Fitting a nanobody to a helical patch on a glutaredoxin family protein

The site on this Bacillaceae glutaredoxin family protein posed a problem of mixed chemistry. Aromatic and aliphatic side chains lay along a helix and a neighbouring loop, with polar groups close by, so a binder had to cover the greasy surface without stranding hydrogen-bonding partners. All structures and outcomes here were computed, with binding judged from predicted complexes rather than measured.

The target sequence was: MTKITIFTQTGCYPCIVLKHWLQQEKIDFVEKNITEDEQALEEFKELNLEFTPVSYIEHKGVKHQVLGISQKKFSNILSS

The starting nanobody was: EVQLVESGGGLVQAGGSLRLSCVASGITVSKAALAWYRQPPGNERDWVATIYGDMLLYADSVKGRFTVSRDNAKNTLYLQMNSLEPEDTATYYCWDYKNKIWGQGTLVTVSS

In silico complex, binder last:
Amino acid sequence: MTKITIFTQTGCYPCIVLKHWLQQEKIDFVEKNITEDEQALEEFKELNLEFTPVSYIEHKGVKHQVLGISQKKFSNILSS
Amino acid sequence: EVQLVESGGGLVQAGGSLRLSCVASGITVSKAALAWYRQPPGNERDWVATIYGDMLLYADSVKGRFTVSRDNAKNTLYLQMNSLEPEDTATYYCWDYKNKIWGQGTLVTVSS
């Protein structure tokens, strides 16, 4: 079972590209937009995150974090 | 100042190939989020392809026929177009996501 959550913000062009890529690959994800969702912003701060996008991937019971945009890191995790 | 200049358009018969270039200044192509769009005569601009880092995305209508690449030494983005069809006739534009800048475009005409 795979769960993907991405932290984004409005105006973040790397976030736009990441979401587009996930959609093209038919990979399901939950978006937490820190500009539009106060709880997403609180969680972002609690995690001490400084930049978007940040992805949290739970795959086969293992939790991973991907900072920024990297197809290779996503693909490596999901194929493991 | 960011500038994008497309070239390489022309008249080609169906089944043929063309390579388009987008020469950039004011940005570093290897680090930029860039796209190709096209505008068929009398229609709106349609997304064709995007490149950013190691991510490559293609519209379904061009998958397997078009390839995006970069030449970092020339600071240039390319669009290799193979197996061209009359429906590919359009003005092709380069787009920079960060700065929201378009090039002036290059016309591709595919004859039957």

Numbering runs sequentially along each chain and follows no antibody scheme. In the starting model, the nanobody's CDR2 reached from target Y13, P14, V17, H20 and W21 across to I69, S70, Q71 and K72. CDR1 and CDR3 met target Y13, and framework W47 lay against target H20 and Q24. Each design was one edit to the incumbent, the best nanobody up to that point.

Per the model, Y52H probably impaired recognition of the target severely. The CDR2 tyrosine had rested against target Y13, P14, V17 and I69, and with histidine no reliable complex emerged. A smaller, more polar ring presumably made a poor cover for that largely nonpolar surface.

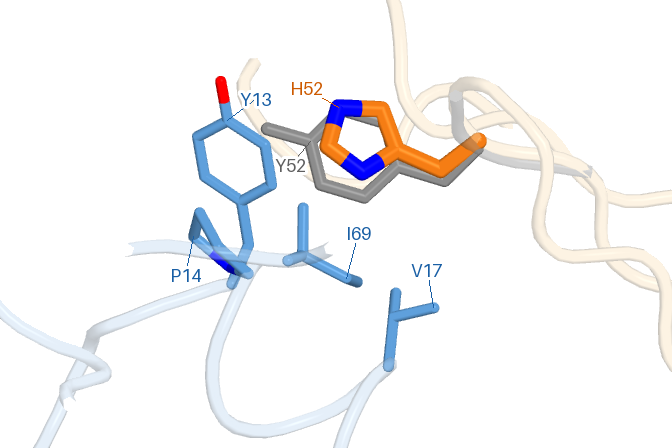
Y52H is overlaid on the earlier pose beside target Y13, P14, V17 and I69, with the old side chain gray, the new one orange and target residues blue. Dashes in these pictures mark polar contacts in a single prediction; the discussion ignores those that don't recur across predictions.

Carrying Y97R, the binder was predicted to be greatly impaired in binding. This CDR3 tyrosine had lain on target Y13 and V17, whereas the arginine design could not be placed with confidence. A flexible, charged chain was probably no substitute for a rigid ring there.

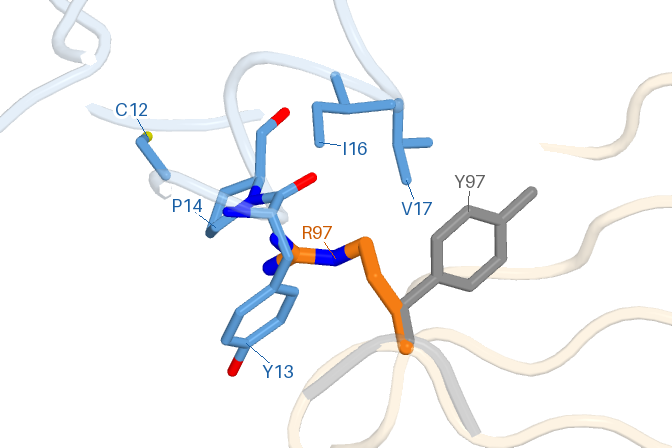
Y97R is overlaid on the earlier pose near target Y13, P14, I16 and V17.

The computed outcome of D54Q was strongly negative for binding. In CDR2, D54 had touched target S70 and Q71 and hydrogen-bonded to the backbone of Q71 and K72, where a loop runs into a helix. Aspartate often suits the exposed backbone NH groups at the start of a helix. Glutamine, longer and neutral, left the pose uncertain.

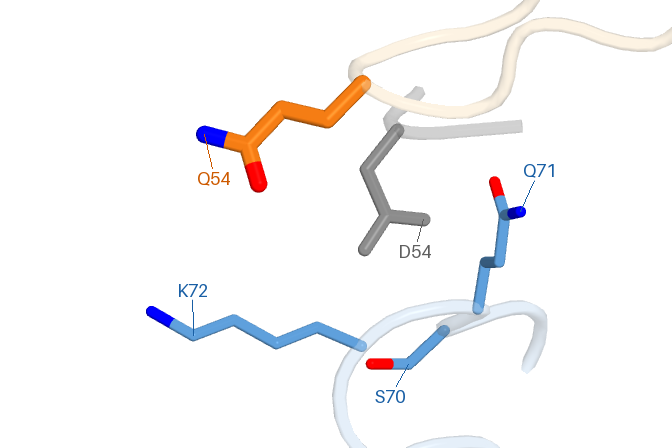
D54Q is shown with target S70, Q71 and K72.

Upon Y97F, the complex was predicted to form far less readily. Phenylalanine kept the ring that had met target Y13 and V17, yet gave no dependable pose. That implicated the hydroxyl, although it had no hydrogen bond to the target that would explain the loss.

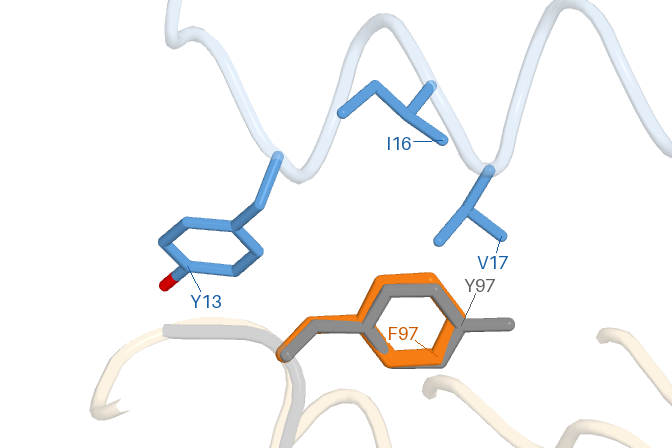
Y97F is overlaid on the earlier pose near target Y13, I16 and V17.

D54N, by the model's account, probably weakened recognition a great deal. Asparagine nearly matches aspartate in shape, but the arrangement against target S70, Q71 and K72 was no longer credibly reproduced. I inferred that the charge, or having two accepting oxygens, mattered as well as length.

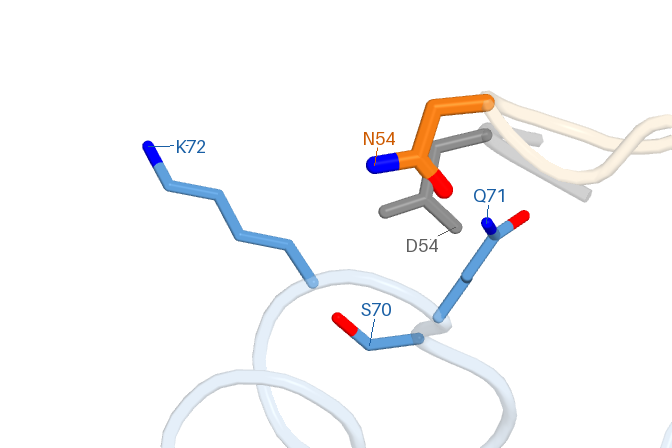
D54N is overlaid on the earlier pose near target S70, Q71 and K72.

With G53V, the binder was improved in predicted binding. The CDR2 glycine had made no consistent contact, while valine reached target I69, plausibly extending the hydrophobic cover beside the binder's Y52. It may also have stiffened the loop. This design became the incumbent.

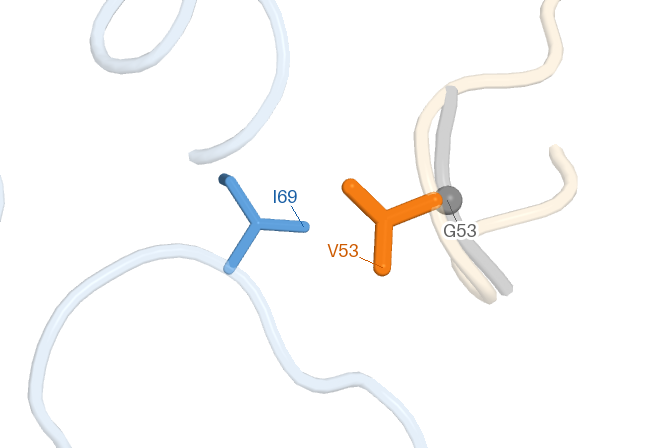
G53V is shown with target I69.

For K100E, the computed outcome was heavily negative. Neither lysine nor glutamate at this CDR3 position touched the target consistently, but the binder's V53 lost target I69, and its M55 lost a contact that the incumbent made with target L18. The charge reversal seemed to act indirectly, by a route the contacts did not reveal. The incumbent kept its lysine.

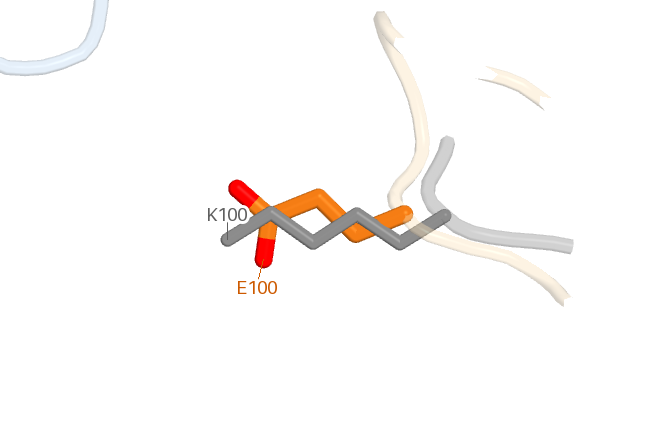
K100E is shown with no target residue close enough to draw.

After D54S, the modelled complex formed much less readily, with no trustworthy pose. Serine can cap a helix, but it is shorter than aspartate and uncharged, and probably could not replace the hydrogen bonds to the target's Q71 and K72 backbone.

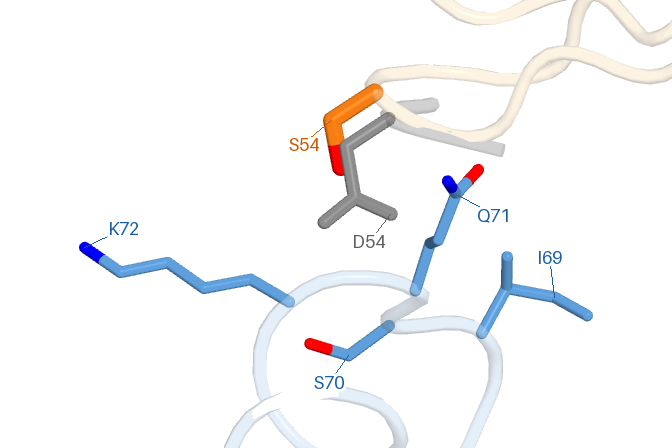
D54S is overlaid on the earlier pose near target I69, S70, Q71 and K72.

Per the model, D54W probably damaged recognition badly. The contacts with target S70, Q71 and K72 gave way to an unresolved binding mode. An indole offers ample surface but no acceptor for backbone NH groups, so bulk apparently could not stand in for the carboxylate.

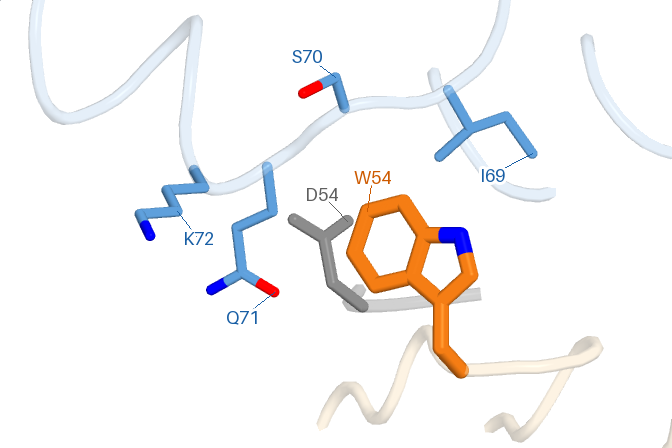
D54W is shown with target I69, S70, Q71 and K72.

Carrying Y52W, the binder was expected to bind far more poorly. Tryptophan yielded no convincing placement over target Y13, P14, V17 and I69. With both a smaller and a larger ring disfavored, this spot appeared to want tyrosine's particular shape, and perhaps its hydroxyl.

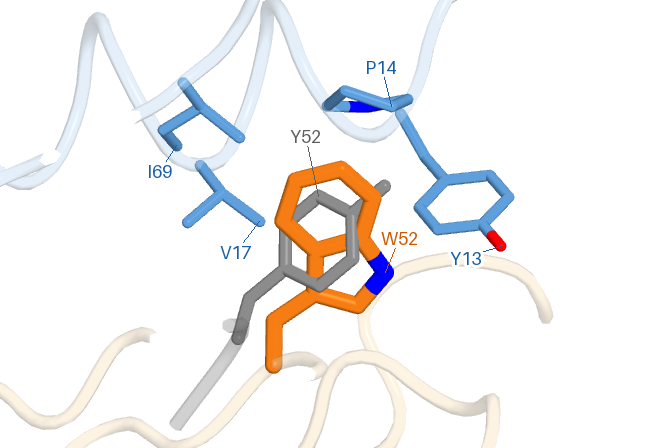
Y52W is shown with target Y13, P14, V17 and I69.

The computed outcome of K31T was positive for binding. This CDR1 position had no persistent target contact before or after, so the contacts left the gain unexplained. Removing a positive charge or altering the loop's preferred shape were only possibilities. The edit joined G53V in the incumbent.

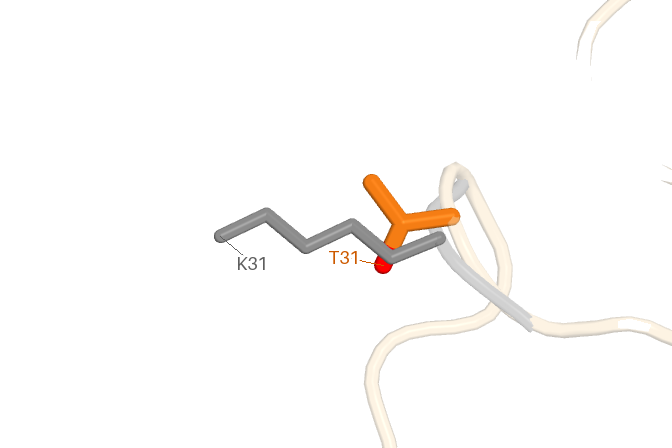
K31T is shown with no target residue close enough to draw.

Upon Y97Q, the predicted complex formed far less readily. The incumbent's tyrosine touched target Y13, I16 and V17, and glutamine retained only Y13. Elsewhere, the binder's W47 lost target Q24, T50 lost V17 and K98 lost Y13. Meanwhile binder M55 gained target V17, L56 made a backbone hydrogen bond to target Q24, and K63 formed a salt bridge with target E25. The nanobody seemed to have shifted, with the new polar contacts failing to repay the lost packing. Together with arginine and phenylalanine, this suggested that the position needed both ring and hydroxyl.

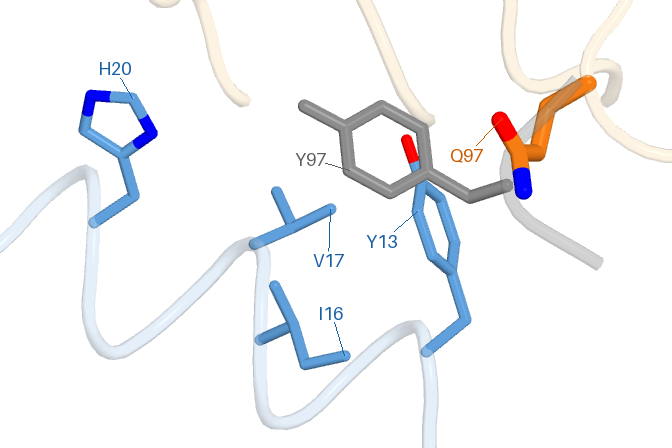
Y97Q is shown with target Y13, I16, V17 and H20.

In the model, T50L probably impaired recognition sharply. The CDR2 threonine had sat against target V17, and leucine produced no secure pose. Although a greasier residue might seem a good partner for valine, there may have been no room for the longer side chain.

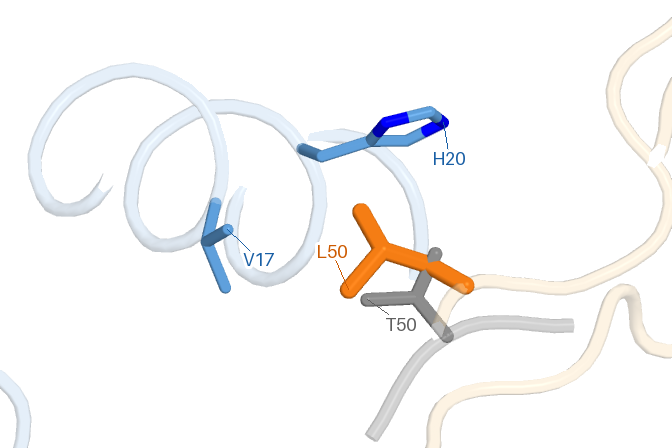
T50L is shown with target V17 and H20.

Bearing M55L, the binder was much impaired in predicted binding. The CDR2 methionine had nestled among target L18, W21, I69 and Q71, while the leucine design did not settle into a clear pose. Both residues are hydrophobic, so methionine's reach and unbranched flexibility were the likely difference.

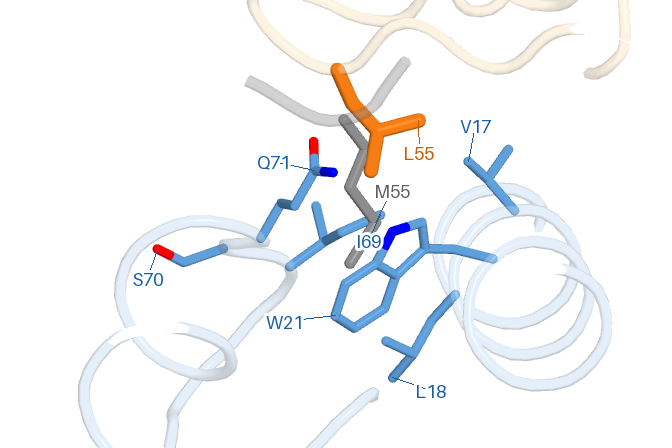
M55L is shown with target V17, L18, W21, I69, S70 and Q71.

D54N, now computed on the incumbent carrying K31T+G53V, was again strongly negative for binding. No reliable pose remained, so the gains elsewhere had apparently not relaxed the need for a carboxylate at the target's Q71 and K72 backbone.

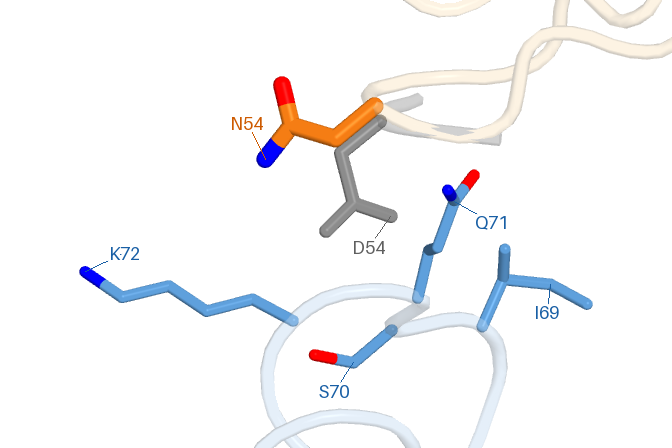
D54N is overlaid on the earlier pose near target I69, S70, Q71 and K72.

Upon D54G, the complex was expected to form much less readily. Glycine removed the side chain facing target S70, Q71 and K72, and the placement became doubtful. Since it adds no bulk, crowding could hardly account for all the losses at this position, whereas the missing carboxylate could.

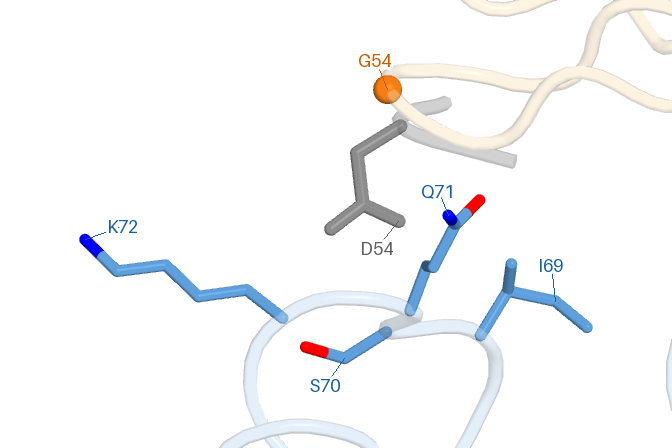
D54G is overlaid on the earlier pose near target I69, S70, Q71 and K72.

Per the model, Y52N probably cost a great deal of recognition. No well-defined complex was found, and a short polar amide would be unlikely to span target Y13, P14, V17 and I69 as tyrosine had. This fitted the shape preference suggested by histidine and tryptophan.

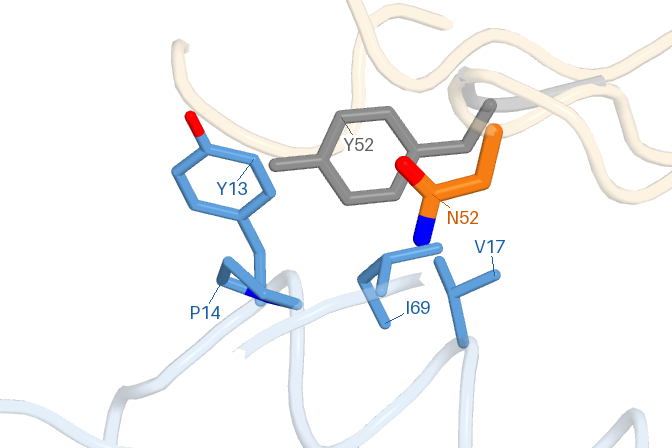
Y52N is overlaid on the earlier pose near target Y13, P14, V17 and I69.

The best design overall was K31T+G53V. Its predicted binding was far better than that of the start, although the modelled interface was only moderately confident. It kept the original contacts, and added those of binder V53 with target I69, M55 with target L18 and Y97 with target I16, along with a backbone hydrogen bond between binder L56 and target Q71.

The final sequence was: EVQLVESGGGLVQAGGSLRLSCVASGITVSTAALAWYRQPPGNERDWVATIYVDMLLYADSVKGRFTVSRDNAKNTLYLQMNSLEPEDTATYYCWDYKNKIWGQGTLVTVSS

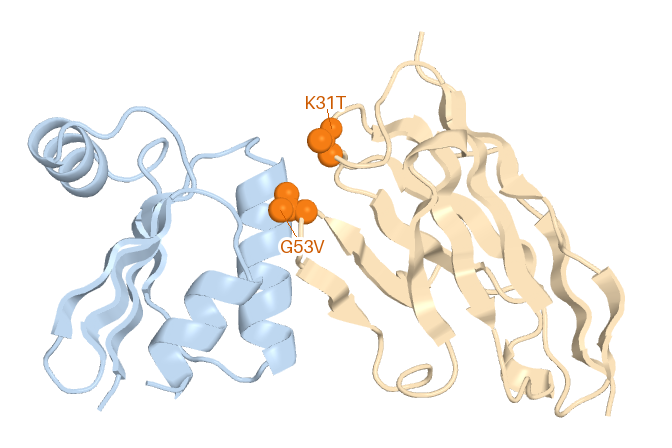
The whole final complex is shown with the target pale blue, the binder pale orange and the side chains that differ from the start as orange spheres.

The predictions favored a closely fitted CDR2, supported by CDR3. They called for binder tyrosines at 52, over target Y13, P14, V17 and I69, and at 97, over target Y13, I16 and V17. They preferred aspartate at 54 for the target's Q71 and K72 backbone, flexible methionine at 55 beside target L18 and W21, compact threonine at 50 against target V17, and valine over glycine at 53 against target I69. Outside the contact surface, they favored threonine at 31 and disfavored glutamate at 100. Above all, they argued against neutralizing D54 or trusting conservative swaps in the core, where even phenylalanine for Y97 and leucine for M55 were predicted to be costly.